Sequence variants of a minibinder designed against YgiN

The target was quinol monooxygenase YgiN from Cytophagales.

Target sequence: MALSTEQAFSQPKPQLVRMAQIVVDPAQLEAYNAALKEEIDASIRLEPGVLTLYAMSEKDNPTHITILEIYADSAAYKAHIQTPHFLKYKTGTKDMVTSLKLVETVPLIPGMKIKE

Starting minibinder sequence: NKEERDEEFMRALLSAIPDEAKAERVIRTVREDRREYIRKLRRALRRYPPDSPEVRRLFRDIAFFGRLLARLEALRRRFRRRRRRRRKQ

A model of the two together, with the target as the first chain:
Amino acid sequence: MALSTEQAFSQPKPQLVRMAQIVVDPAQLEAYNAALKEEIDASIRLEPGVLTLYAMSEKDNPTHITILEIYADSAAYKAHIQTPHFLKYKTGTKDMVTSLKLVETVPLIPGMKIKE
Amino acid sequence: NKEERDEEFMRALLSAIPDEAKAERVIRTVREDRREYIRKLRRALRRYPPDSPEVRRLFRDIAFFGRLLARLEALRRRFRRRRRRRRKQ
Repeated sequence: MALSTEQAFSQPKPQLVRMAQIVVDPAQLEAYNAALKEEIDASIRLEPGVLTLYAMSEKDNPTHITILEIYADSAAYKAHIQTPHFLKYKTGTKDMVTSLKLVETVPLIPGMKIKE
Repeated sequence: NKEERDEEFMRALLSAIPDEAKAERVIRTVREDRREYIRKLRRALRRYPPDSPEVRRLFRDIAFFGRLLARLEALRRRFRRRRRRRRKQ
């Protein structure tokens, strides 16, 4: 008949977790980093379903960038990719990106959060 | 490769657009970026030979935006047909 409180409480939505591995044209690196910052700042501010966009570069190889992406669910991801700020970044930096690899992942510990 | 990533993005974006209003906004954004890339190409051709990597990347990117626009416009037409049918009911 009706779902029990325990069953409803015990079935959280699966998070979507991936890594984007990006190589940037060295001549355009400063412009790329600025566009990425603008996109990430907007995403975190405007989209509650974007849980993490943690961007980092290799210490001695700054054109090699990894972004850890965590979305609340697949619907949050679908909403994210059609936002004006994401599209501005994605299409605006297209000529700056020389390589893109998307690594789908499985979280080893569900529900992990980046501690304050 | 980059072409495979581009096709995956195109498919994901088209499948995520829920209605005509969102399709319109996405079309406007992609059109604006395509116009900017054409301007980038004109500037690049003053500095680089046509077969340079810089110019070749711009040609490919402009072609990609053209293909994406064609599919977005087709999607918009499908939403417009759905709206007309609902109003008649």

All structures, and the effect of each replacement, were inferred from computational predictions rather than measured.

The first variant carried V30I in helix 2 of the binder, where Val30 had no consistent target contact. Predicted affinity fell, and the starting design remained the reference. The variant could not be placed reliably on the target, and the contacts did not explain why one added carbon mattered.

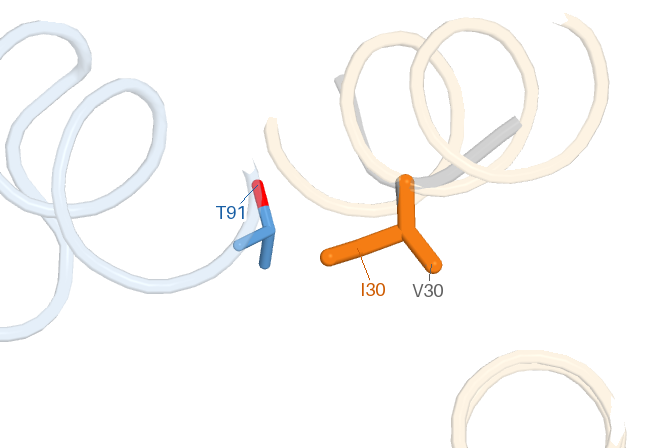
V30I near target Thr91, with the old side chain in gray, the new one in orange and the target in blue. Here and below, any dashes link polar atoms that lie close in one sampled model; a bond that most other predictions lack is treated as absent in the text.

Y37W replaced a helix 2 tyrosine that hydrogen-bonded to the target backbone at Thr91, Gly92, Lys94 and Asp95, and also bonded to and rested against the Asp95 side chain. The replacement was predicted to weaken binding. No dependable binding mode emerged, possibly because tryptophan is bulkier and lacks the hydroxyl group.

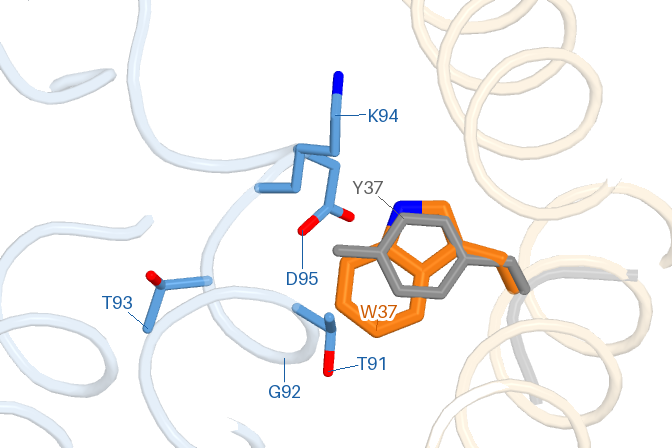
Y37W beside target residues Thr91 through Asp95.

In helix 1, F9T removed a ring that lay against target Phe86 and Lys90. Predicted binding was reduced, and the binder's position became uncertain. Small, polar threonine probably could not cover the same surface.

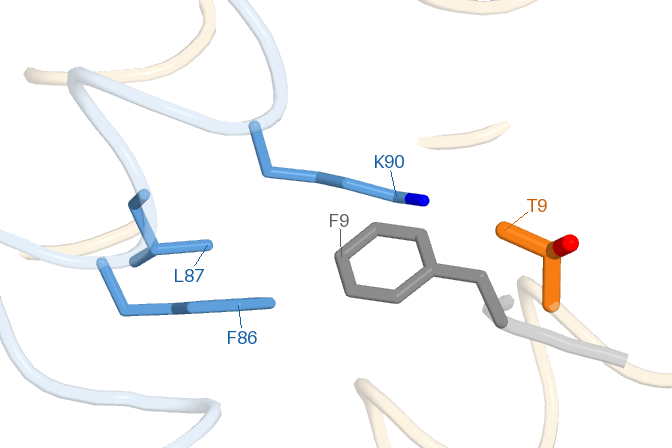
F9T with target Phe86, Leu87 and Lys90.

R57K altered a helix 3 arginine that formed a salt bridge with target Asp25. Computed binding went down, with no well-defined complex. Since lysine kept the positive charge, arginine's reach or broader hydrogen bonding may have mattered.

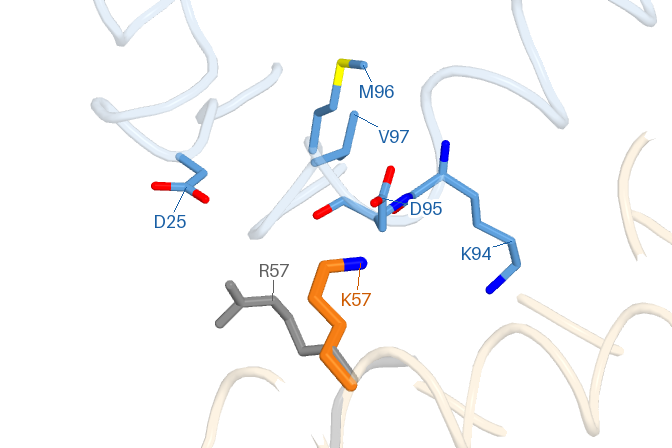
R57K with target Asp25 and Lys94 through Val97.

D33I replaced a helix 2 aspartate that touched and hydrogen-bonded to target Thr91. Predicted affinity rose sharply, and this variant became the reference. Ile33 settled against target Leu87 and Lys88, whose hydrocarbon portions likely suited a nonpolar neighbor better than a carboxylate. Binder Arg5 gained packing and a backbone hydrogen bond with target Val97, and binder Phe9 reached target Leu87. Binder Lys2 and Tyr37 lost hydrogen bonds to the target backbone at Lys94 and Thr91, respectively, although Lys2 also escaped the like charge of Lys94.

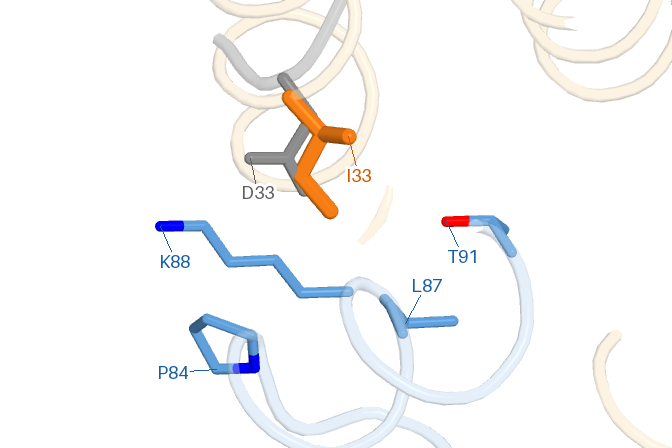
D33I among target Pro84, Leu87, Lys88 and Thr91.

I17Y changed a binder loop residue that only grazed target Gln82. It was expected to reduce affinity greatly. No reliable docking arrangement was found, perhaps because the loop could not accommodate the larger ring.

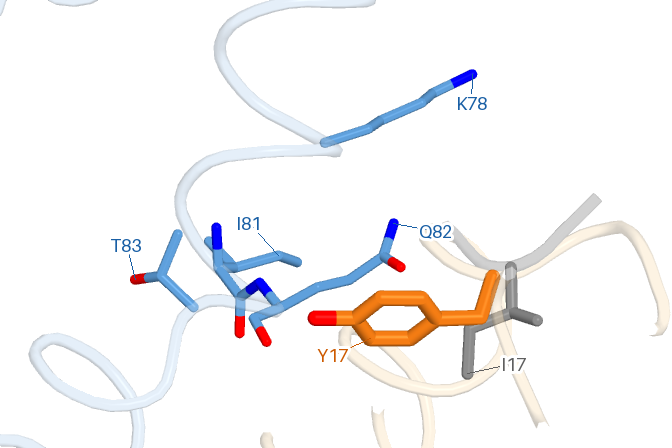
I17Y near target Lys78, Ile81, Gln82 and Thr83.

A21E introduced a charge in helix 2, where the alanine had no persistent target partner. Predicted binding was improved, and the replacement was carried forward. Glu21 also lacked a persistent partner, so direct contacts did not account for the gain.

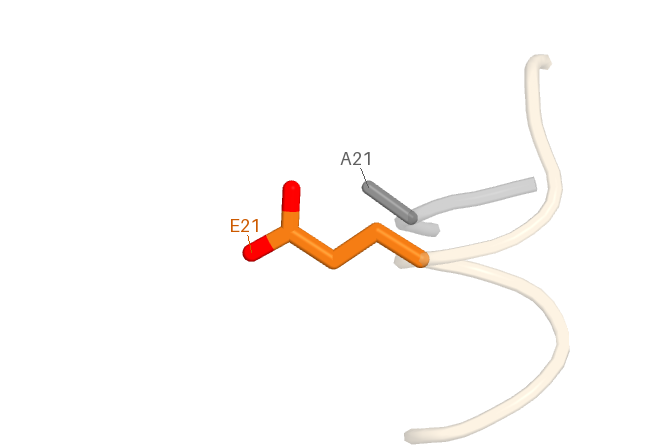
A21E, with no target residue near enough to be drawn.

L13E replaced a helix 1 leucine that rested on target Gln82 and Leu87. Predicted affinity fell. Glu13 formed a salt bridge with target Lys90, but the binder shifted: its Phe9 left target Phe86, its Arg5 left target Leu100, and its Asp6 approached the like charge of target Asp95. The new ion pair apparently did not compensate for the disturbed packing.

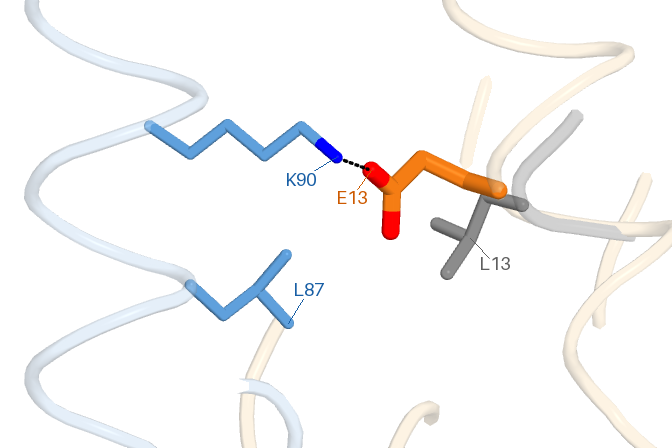
L13E with target Leu87 and Lys90.

L13I exchanged the same leucine, in contact with target Gln82 and Leu87, for its isomer. Computed binding went down steeply, and the complex could not be modelled with confidence. Together with L13E, this suggested that the site needed leucine's shape as well as its nonpolar character.

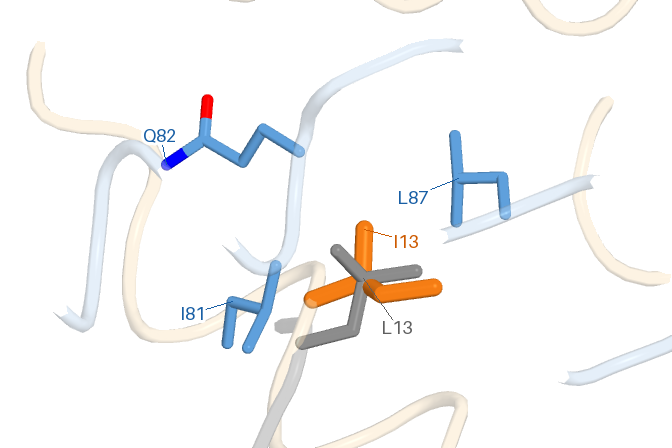
L13I with target Ile81, Gln82 and Leu87.

T29W enlarged a helix 2 residue that, in the reference, lay against target Pro84 and Leu87. The replacement was predicted to weaken binding markedly. The binder had no clear placement, plausibly because the indole ring was too large for this space.

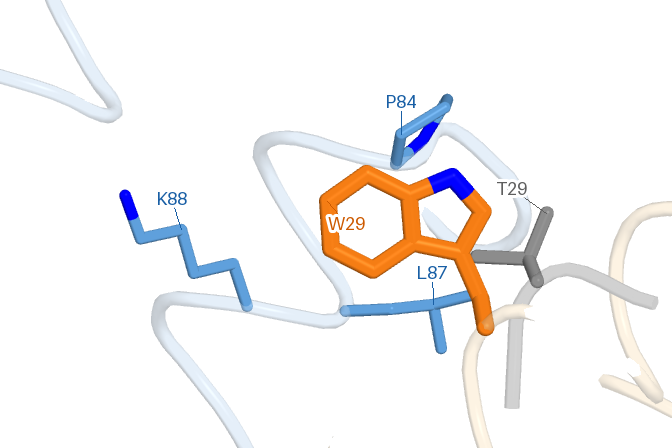
T29W beside target Pro84, Leu87 and Lys88.

F9L replaced the binder phenylalanine that by then touched target Phe86, Leu87 and Lys90. Predicted binding was greatly reduced, leaving no trustworthy arrangement of the chains. As neither leucine nor threonine could substitute, the broad aromatic ring seemed important.

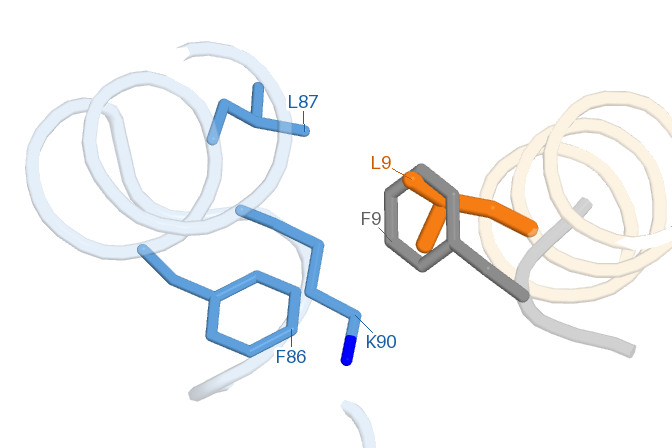
F9L with target Phe86, Leu87 and Lys90.

I33M altered the binder isoleucine lying against target Leu87 and Lys88. Predicted affinity fell. Met33 kept the Leu87 contact but touched target Thr91 instead of Lys88, and binder Glu36 lost its salt bridge to that lysine. Flexible methionine may have supported this edge of the interface less well.

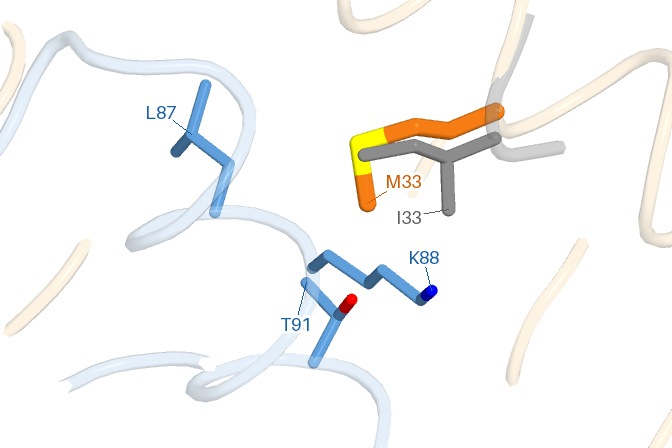
I33M with target Leu87, Lys88 and Thr91.

I17E placed an acid in the binder loop, where Ile17 now rested against target Gln82. Computed binding went down substantially. Glu17 made no lasting target contact, and the backbone of binder Ala16 lost its hydrogen bond to Gln82. Salt bridges from binder Glu36 and Arg60 to target Lys88 and Asp95, respectively, also disappeared. Taken with I17Y, this suggested that a compact nonpolar residue helped position the loop.

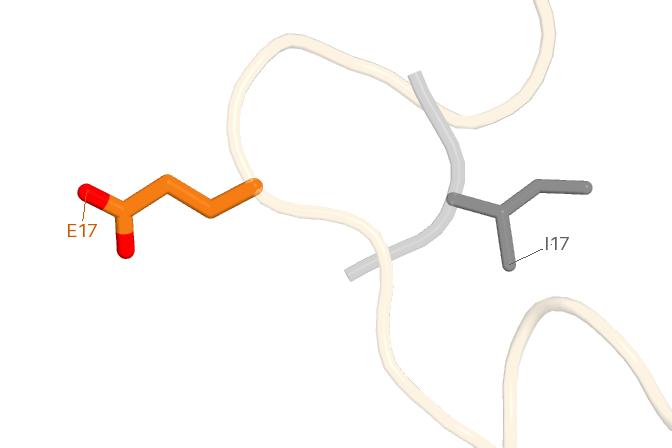
I17E, with no target residue within drawing range.

D61H replaced a helix 3 aspartate that, in the reference, sat near the likewise negative target Asp95. The change was expected to enhance affinity, and the variant became the reference. His61 hydrogen-bonded to the backbone of target Thr91, so it probably both relieved repulsion and added a polar anchor.

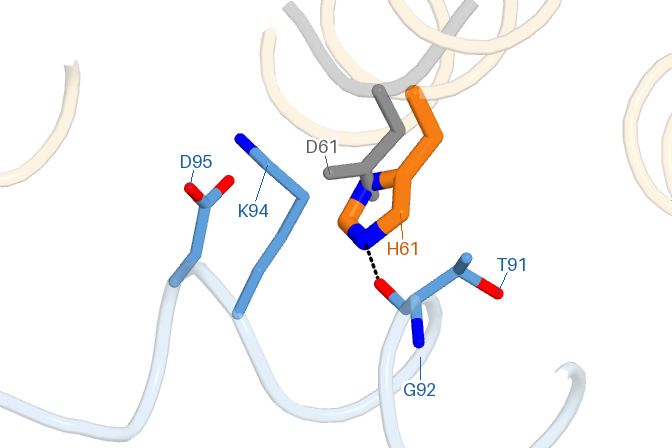
D61H with target Thr91, Gly92, Lys94 and Asp95.

K2E reversed the charge of a helix 1 residue that now only brushed target Asp95. Predicted affinity rose, and the replacement was retained. Glu2 lay against Asp95 and formed a salt bridge with target Lys94, a likely source of the gain. Binder Phe9 also reached target Thr91, while binder Arg57 gained contact with Asp95 and a hydrogen bond to the target Gly92 backbone. Binder Arg60 lost its salt bridge to Asp95.

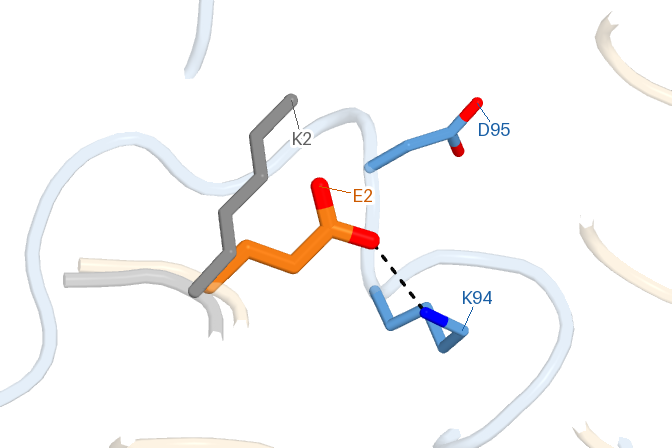
K2E beside target Lys94 and Asp95.

F64V shortened a helix 3 side chain that leaned on target Lys94. Predicted binding was strongly reduced. Val64 still touched the lysine, but binder Arg5 lost its packing with target Val97 and its hydrogen bond to the target Thr98 backbone. The ring may have given the lysine's hydrocarbon chain broader support and thereby steadied neighboring contacts.

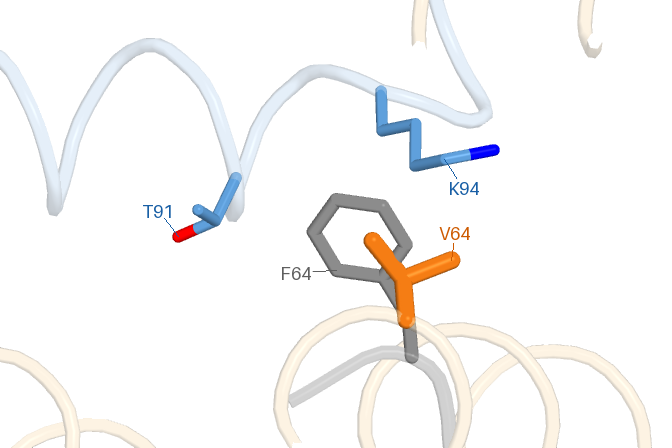
F64V with target Thr91 and Lys94.

T29S removed a methyl group from the binder threonine touching target Pro84 and Leu87. Predicted binding was essentially unchanged, and the reference was kept. Ser29 touched only Pro84, suggesting that this position's contact with Leu87 contributed little.

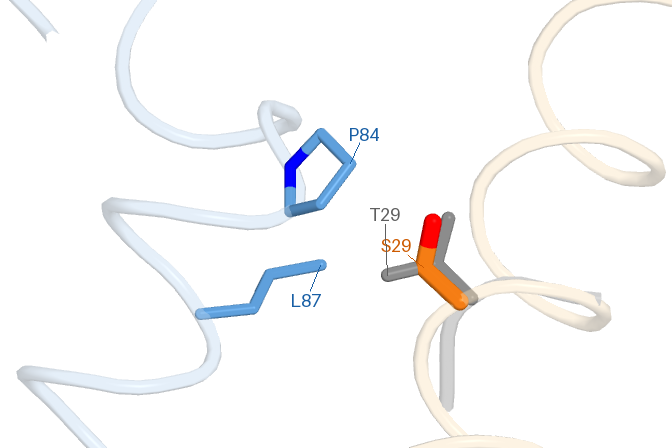
T29S beside target Pro84 and Leu87.

I33F put an aromatic ring in place of the binder isoleucine that met target Leu87 and Lys88. Computed binding stayed about level, so isoleucine was retained. Phe33 preserved both contacts, and binder Phe64 gained one with target Thr91. Nonpolar contact with both Leu87 and Lys88, which aspartate and methionine had not provided, appeared to matter more than exact shape.

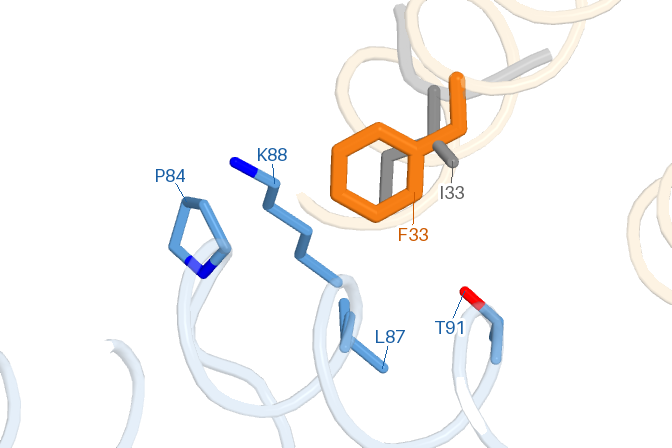
I33F among target Pro84, Leu87, Lys88 and Thr91.

The best design carried K2E+A21E+D33I+D61H. Its predicted affinity was far above that of the starting design, and its interface was modelled with confidence.

Final sequence: NEEERDEEFMRALLSAIPDEEKAERVIRTVREIRREYIRKLRRALRRYPPDSPEVRRLFRHIAFFGRLLARLEALRRRFRRRRRRRRKQ

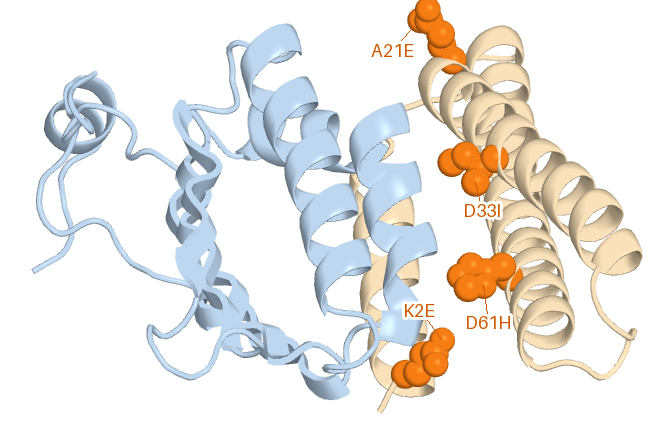
The final complex, with the target in pale blue, the binder in pale orange and the side chains of K2E+A21E+D33I+D61H as orange spheres.

Overall, the predictions favored a closely fitted nonpolar surface around target Leu87. On the binder, this meant an aromatic ring at position 9, leucine at 13, a small residue at 29, and isoleucine or phenylalanine at 33, with compact Ile17 beside target Gln82. Target Lys94 was best met by binder Phe64 and acidic residues at binder positions 2 and 6. Binder Arg5, Arg57 and His61 supplied hydrogen bonds to the target backbone, and Arg57 also paired with target Asp95. Tyrosine was preferred to tryptophan at binder position 37, and glutamate to alanine at 21, although neither was among the final contacts. The predictions disfavored acids at binder positions 13, 17, 33 and 61, large rings at 17 and 29, and smaller side chains at 9 and 64. Even the conservative replacements L13I, V30I and R57K lowered predicted affinity, so chemical similarity alone was a poor guide at this interface.